Side-chain swaps in a nanobody against nucleoid-associated protein A2V71_04020

The target was nucleoid-associated protein A2V71_04020, from the bacterial candidate phyla.

Target sequence: MFDKAKQLYGLQKKARAIQKELKETEVEAKAANGLVSVVFNGEQHIQEVLIDESLLKPENKRDLEKALQQCVAEAISRVQAIASEKMKAIAGDLNIPGM

Starting nanobody, numbered sequentially along the chain: QVQLQESGGGLVQTGGSLRLSCKASGRTSSIKIMAWSRQAPGKQREFVASIELDSGITYYSGSVKGRFTVSRDNAKETVYLQMNDLKPEDSAVYYCAAAENLRVYGLLEGYDYWGRGTQVTVSS

In silico complex, binder last:
């Protein structure tokens, strides 16, 4: 009758809840012995970049660039994994092949 | 098997601070990530924060953003939750959890081991 429409509404509600949860989840990654950190939310939006003042000298340019690259790569990897795991949980609940 | 023991809960006034500890014992070498969750009366259990034991990468829920810090001391097999600027809505039983699977992040259903909990009460 309307079982498919009811199931679709349930999926949309779960998807919206996951989106909200991802937006509110934060991942912090650090490098350079804690002197560099970045924070991303679960939607891969950067929230904060912190660089210790001691690294703001020309001689530290290469080290700072490497630390930032490491922090960003690690944070993005984790937020993508979070999204994947949450989507797999939904797919498991619905027995959707291929997910 | 792994046992988790929380400590550090108590009564504190609004704006105050507490530091929770969770000591792991038993076959702890397989643990990859540890987490804090909380449950207030009549509410569902809520993810608070977690930390990957090898990398030190930390995860936080939006409800504790900027106020709570999770950390670890791998030599003592202990994870901490520093709670600052506490509010009455932070009152709950706080549970420590641990998992052998790194991919659990904020999915509390995937944690293998759970502590007995420690009560945190924030008075107005």
């Amino acid at each position: 009758m309307f079982d498919k429409a009811k199931q679709l509404y349930g999926l949309q509600k779960k998807a919206r809840a996951i989106q909200k949860e991802l937006k509110e989840t934060e991942v912090e990654a650090k490098a350079a012995n804690g002197l560099v950190s970045v924070v991303f939310n679960g939607e891969q939006h950067i929230q904060e970049v912190l660089i210790d003042e001691s690294l703001l000298k020309p001689e530290n340019k290469r080290d700072l660039e490497k630390a930032l690259q490491q922090c960003v790569a690690e944070a993005i990897s984790r937020v993508q994994a979070i999204a994947s795991e949450k989507m797999k949980a939904i797919a498991g609940d619905l027995n959707i092949p291929g997910m | 098997q792994v046992q988790l023991q929380e400590s550090g809960g108590g009564l504190v006034q609004t704006g105050g601070s507490l530091r929770l500890s969770c000591k792991a014992s038993g076959r702890t070498s397989s643990i990859k990530i540890m987490a804090w969750s909380r449950q207030a009366p009549g509410k569902q259990r809520e993810f608070v924060a977690s930390i990957e034991l090898d990398s030190g990468i930390t995860y936080y829920s939006g409800s504790v953003k900027g106020r709570f810090t999770v950390s670890r001391d791998n030599a003592k097999e202990t994870v901490y939750l520093q709670m600052n600027d506490l509010k009455p809505e932070d009152s709950a039983v706080y549970y420590c959890a641990a998992a052998e699977n790194l991919r659990v992040y904020g999915l509390l259903e995937g944690y293998d081991y759970w502590g007995r909990g420690t009560q945190v009460t924030v008075s107005s």

All structures and effects on binding here were computed predictions, not measurements.

1. I57V, in the binder's CDR2, scored below the starting nanobody, which remained the template (the best design so far). Ile57 had rested against the target's Glu74 and Arg78, and with valine the binder could not be placed reliably. Valine is one carbon smaller, so the extra reach of isoleucine probably mattered.

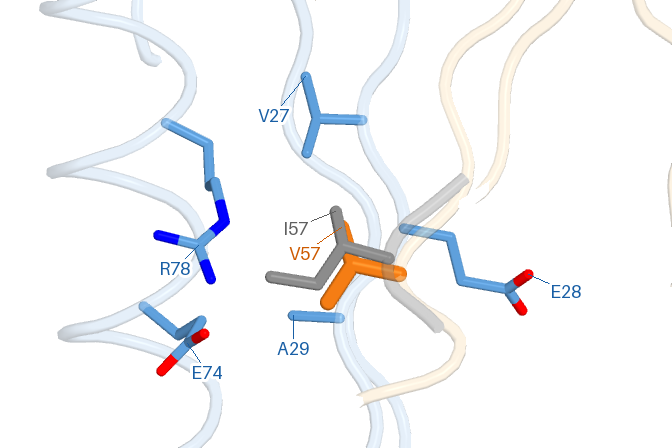
I57V, with the old side chain in gray, the new one in orange, and target residues including Glu74 and Arg78 in blue. These views use one predicted model apiece and draw its polar contacts as dashes; the description keeps to bonds found in a majority of the models.

2. With S55W/T58Y/G106E, the modelled interface deteriorated sharply. Binder Ser55 and Gly106 had only grazed target Arg78 and Lys86, respectively, while Thr58 had shared a backbone hydrogen bond with target Glu28. All three swaps added bulk, so crowding was possible, but no dependable binding mode emerged to show which was responsible.

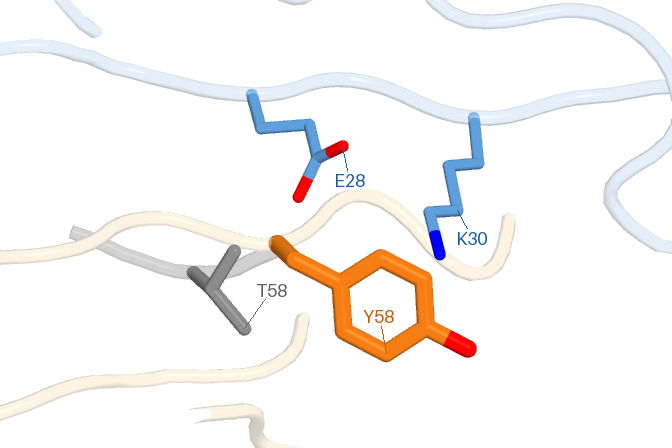
T58Y beside target Glu28 and Lys30.

3. T58V was predicted to stabilize the complex, and this design became the template. Valine has nearly the shape of threonine, with a methyl replacing the hydroxyl, and it kept the backbone hydrogen bond to target Glu28. Elsewhere, binder Arg103 came close to the similarly charged target Lys88, so the contacts did not explain the gain.

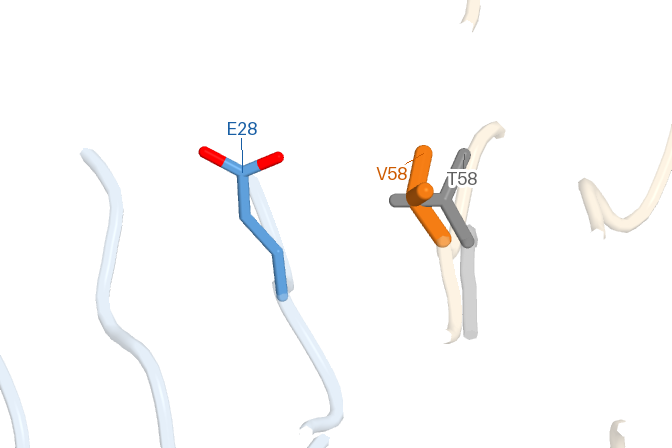
T58V next to target Glu28.

4. Predicted binding was stronger with Y59I/L107M, and both swaps were carried forward. In CDR2, Tyr59 had spread across target Val27, Arg78 and Ile82, whereas Ile59 touched just Ile82. In CDR3, Leu107 had leaned on target Lys86, whereas Met107 lay against Glu85. Binder Glu52 also gained packing against target Arg78. A compact hydrophobe at 59 and a flexible one at 107 may have fitted the helix better, but their effects could not be separated.

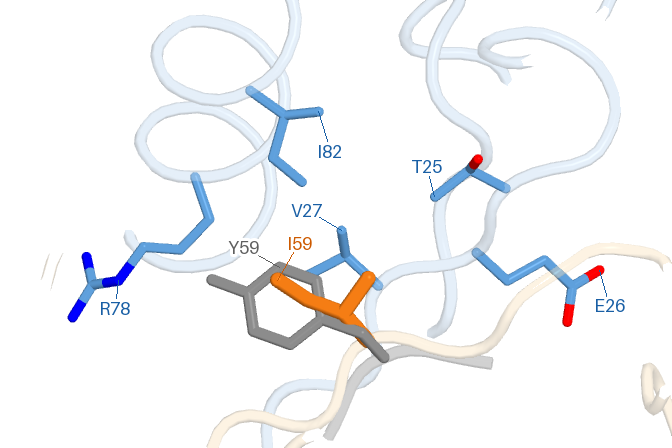
Y59I among target residues including Val27, Arg78 and Ile82.

5. E52R/V58I/R103N scored far below the template. The binder's Glu52 and Arg103 had formed salt bridges with target Arg78 and Glu85, respectively, and Val58 had bonded to the backbone of target Glu28. The new design had no trustworthy placement. Putting a positive charge opposite Arg78 was a plausible cause, although the other swaps may have contributed.

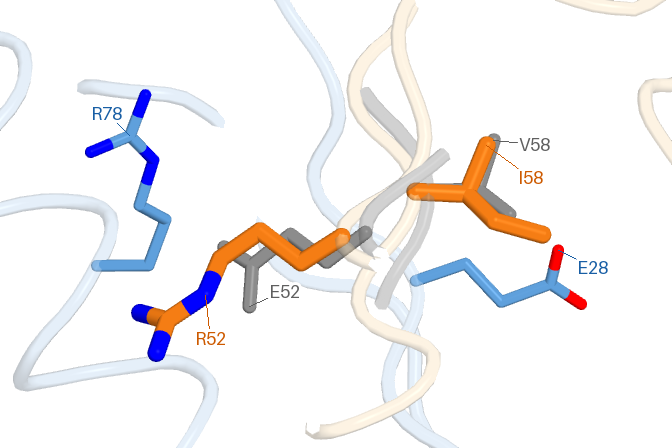
V58I and E52R with target Glu28 and Arg78.

6. R103E, in CDR3, left predicted binding about the same and was not kept. The salt bridge to target Glu85 gave way to neighbouring negative charges, and binder Gly62 lost its backbone hydrogen bond to target Glu24. However, the swap also removed a positive charge from beside target Lys88. These effects may have offset each other, or the bridge may have been worth little.

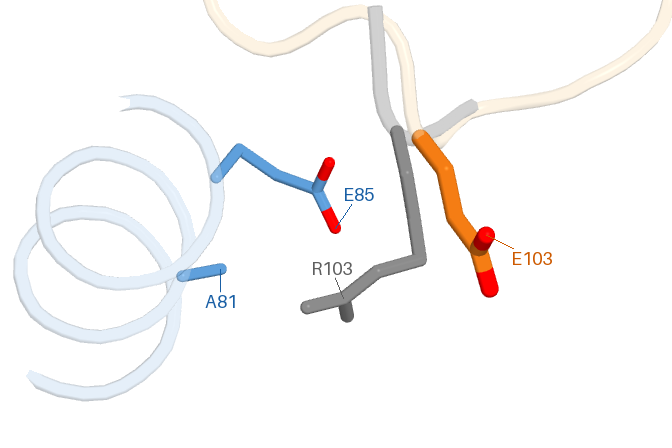
R103E near target Ala81 and Glu85.

7. V58I/M107H was predicted to destabilize the complex severely. Binder Val58 had paired with the backbone of target Glu28, and Met107 had lain along target Glu85, but the new contacts were too uncertain to read. A rigid, polar histidine may have been a poor substitute for flexible methionine. Still, V58I had also appeared in design 5 and could not be cleared of blame.

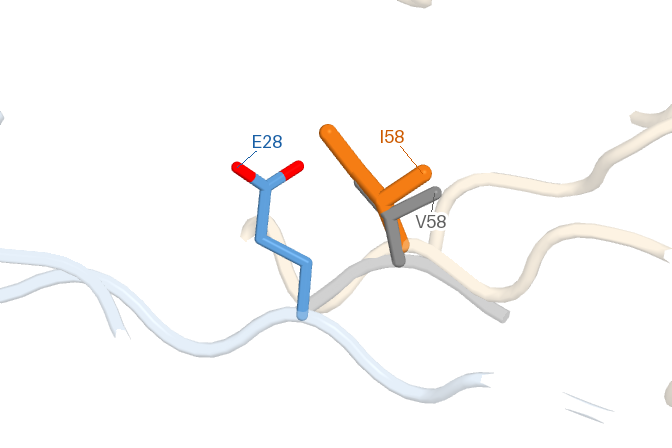
V58I alongside target Glu28.

8. G56M, in CDR2, scored level with the template, which stayed in place. Like the glycine before it, methionine only brushed target Glu28. There seemed to be room for a long side chain, but in this setting it found little to hold.

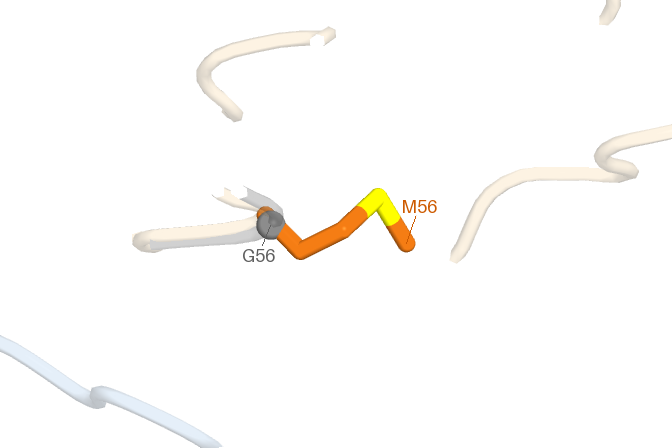
G56M, with no target residue near enough to be drawn.

9. Predicted binding was much weaker with E52Y/I57N/Y105G. In the template, binder Glu52 had paired with target Arg78, Ile57 had nestled against target Ala29, Glu74 and Arg78, and Tyr105 had covered target Ala81, Ile82 and Glu85. No convincing complex emerged afterwards. Giving up a charge partner, a hydrophobic side chain and the CDR3 ring together probably removed too much of the hold on the helix.

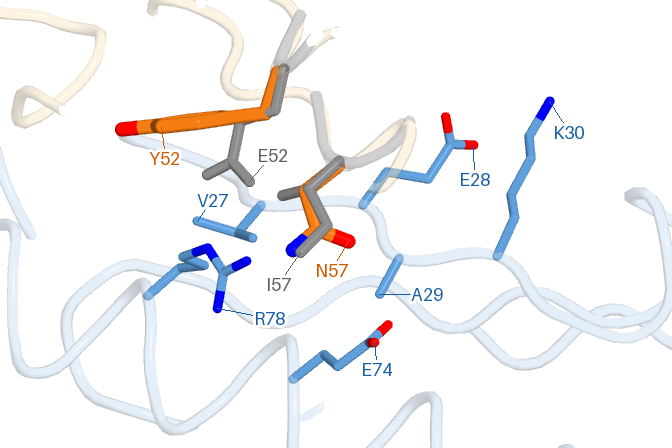
I57N and E52Y, laid onto the template's pose, with target residues including Ala29, Glu74 and Arg78.

10. E52D/I57Y/R103N made the modelled interface deteriorate badly. The binder's position became uncertain, leaving only the old contacts as a guide. Aspartate kept the charge at 52 but may have been too short to reach target Arg78, and tyrosine may have been too large for the space Ile57 had filled by target Ala29 and Glu74. Losing the bridge from binder Arg103 to target Glu85 seemed a less likely cause, given design 6.

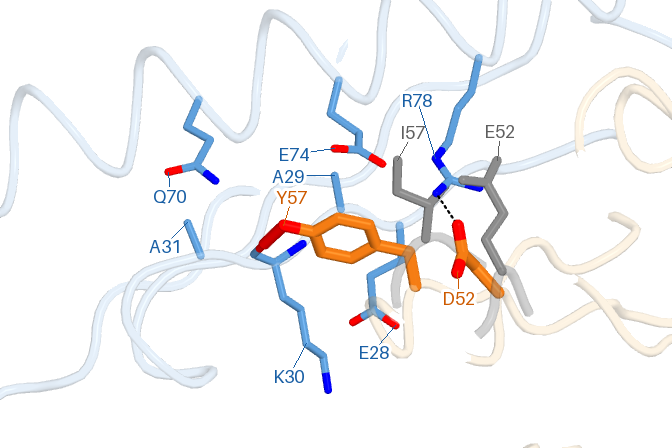
I57Y and E52D amid target residues including Ala29, Gln70, Glu74 and Arg78.

11. R103K made no appreciable difference to predicted binding, so the template kept its arginine. Lysine retained the positive charge but only skimmed target Glu85, without the earlier packing or salt bridge. Together with R103E, this suggested that the bridge added little overall.

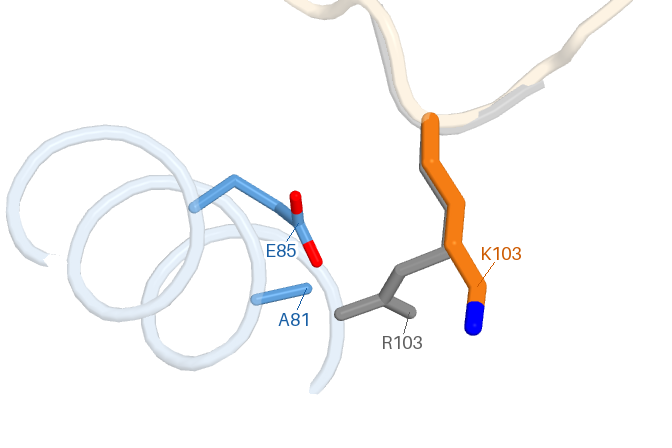
R103K beside target Ala81 and Glu85.

12. I59F/R103G scored far below the template. Binder Phe59 reached target Val27 and Arg78 as well as Ile82, and framework Tyr60 gained packing on target Glu28. Meanwhile, Gly103 made no lasting contact, and both it and binder Tyr105 lacked the earlier packing on target Glu85. Glycine may have loosened CDR3, or the ring at 59 may have fitted less well despite touching more of the target.

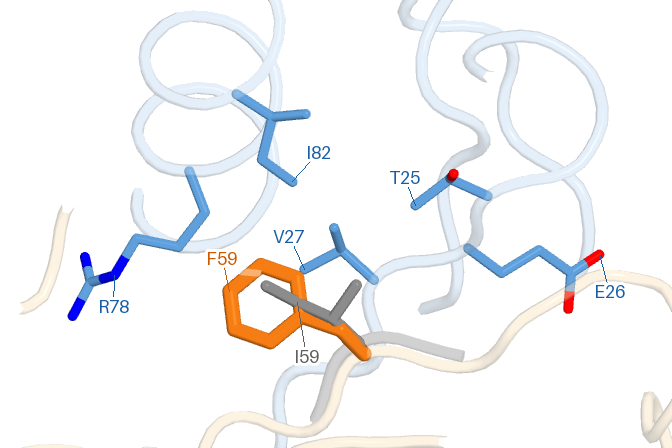
I59F facing target residues including Val27, Arg78 and Ile82.

13. I57S/R103E/Y105F was predicted to destabilize the complex greatly. The binder shifted: Ser57 traded isoleucine's packing for a hydrogen bond to the backbone of target Lys30, while Glu103 and Phe105 made backbone hydrogen bonds to target Arg78, the ring leaving Ala81, Ile82 and Glu85. Binder Val58 and Ile59 gained packing, but the salt bridges from Glu52 to target Arg78 and from Lys65 to target Glu26 disappeared. Since R103E alone had been neutral, suspicion fell on the swaps at 57 and 105.

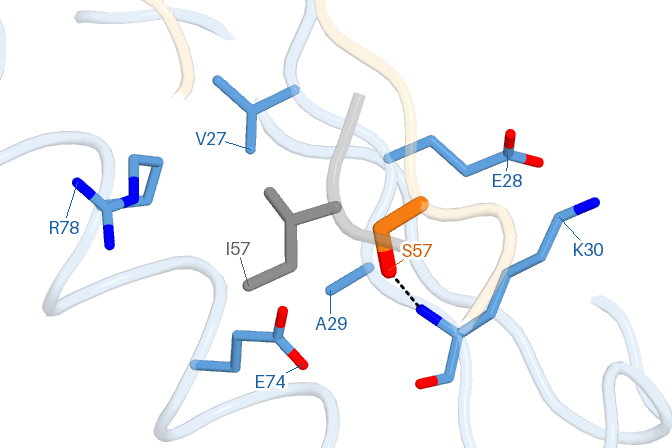
I57S with target residues including Ala29, Lys30, Glu74 and Arg78.

14. With G56M/V58Y/R103E, the modelled interface improved, and this design became the template. Binder Met56 now made a backbone hydrogen bond with target Lys30 and rested on Lys30 and Gly34. Tyr58 kept the backbone bond to target Glu28 and added packing against Glu28 and Lys30. Glu103 hardly met target Glu85, and Glu52 lost its packing on target Arg78 while keeping the salt bridge. G56M and R103E had each been neutral alone, so tyrosine may have helped CDR2 settle along the target strand, perhaps cooperating with methionine. V58Y was not tested by itself.

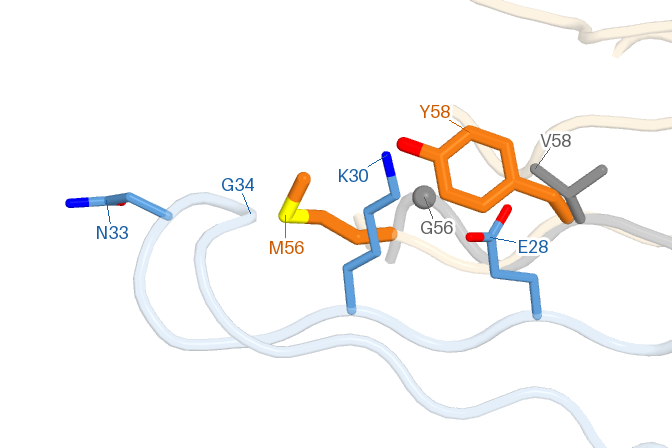
V58Y and G56M with target Glu28, Lys30, Asn33 and Gly34.

15. Y58H/I59T/Y105W gave far weaker predicted binding. Binder His58 kept the backbone bond and added a hydrogen bond to target Glu28, but lost tyrosine's packing. Thr59 touched target Val27 instead of Ile82, and Met56 came away from target Gly34. Trp105 covered the same target residues as Tyr105 (Arg78, Ala81 and Ile82), so poorer CDR2 packing was the likelier explanation, though a cost from the larger ring remained possible.

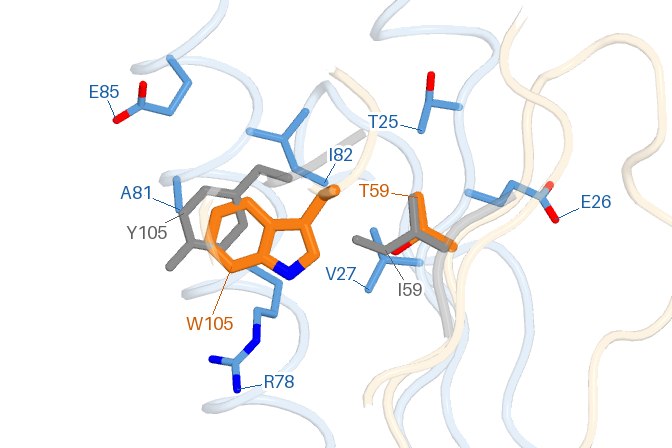
Y105W and I59T with target residues including Val27, Arg78, Ala81 and Ile82.

16. E52D/I57D scored far below the template. No reliable arrangement of the complex was found. Shortening binder Glu52 may have strained its salt bridge to target Arg78, while Asp57 would have replaced hydrophobic packing with a negative charge beside target Glu74.

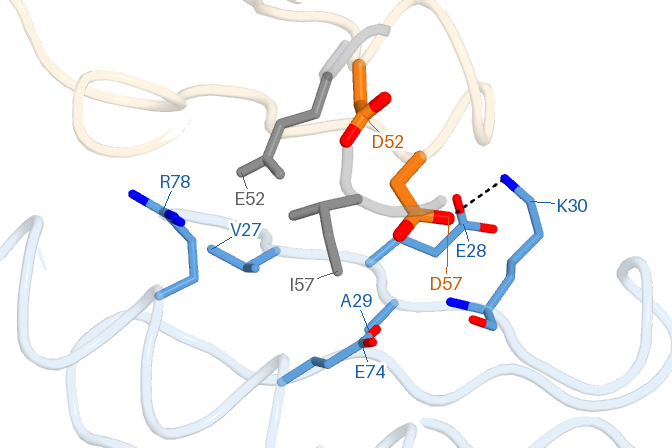
I57D and E52D near target residues including Ala29, Glu74 and Arg78.

The best design overall was design 14, which carried G56M/T58Y/Y59I/R103E/L107M relative to the starting nanobody. It scored far above the start, and its interface was modelled with confidence.

Final sequence: QVQLQESGGGLVQTGGSLRLSCKASGRTSSIKIMAWSRQAPGKQREFVASIELDSMIYIYSGSVKGRFTVSRDNAKETVYLQMNDLKPEDSAVYYCAAAENLEVYGMLEGYDYWGRGTQVTVSS

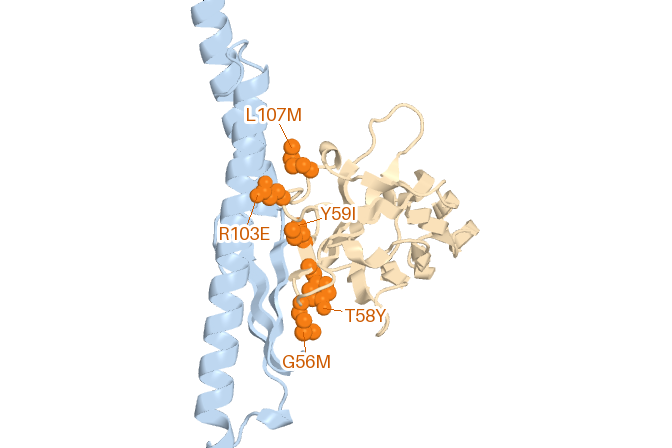
The whole final complex, with the target in pale blue, the binder in pale orange, and side chains that differ from the start as orange spheres.

The predictions favored a binder that ran along the target's strand and adjoining residues while covering the neighbouring helix. Binder Met56, Tyr58, Tyr60 and Gly62 made backbone hydrogen bonds with target Lys30, Glu28, Glu26 and Glu24, respectively, and binder Lys65 rested on Glu26. A long hydrophobe at 56 together with tyrosine at 58 added packing to that pairing.

Against the helix, the favored binder residues were glutamate at 52 for target Arg78, isoleucine at 57 between target Ala29, Glu74 and Arg78, and tyrosine at 105 over target Ala81 and Ile82. Compact Ile59 on target Ile82 and flexible Met107 on target Glu85 were favored as a pair. Binder position 103 accepted arginine, lysine or glutamate.

The clearest thing to avoid was replacing binder Ile57, where even valine scored lower. The predictions also disfavored designs that changed Glu52 or Tyr105, or that put isoleucine or histidine at 58, phenylalanine or threonine at 59, glycine or asparagine at 103, or histidine at 107, although those swaps were only tried in combinations.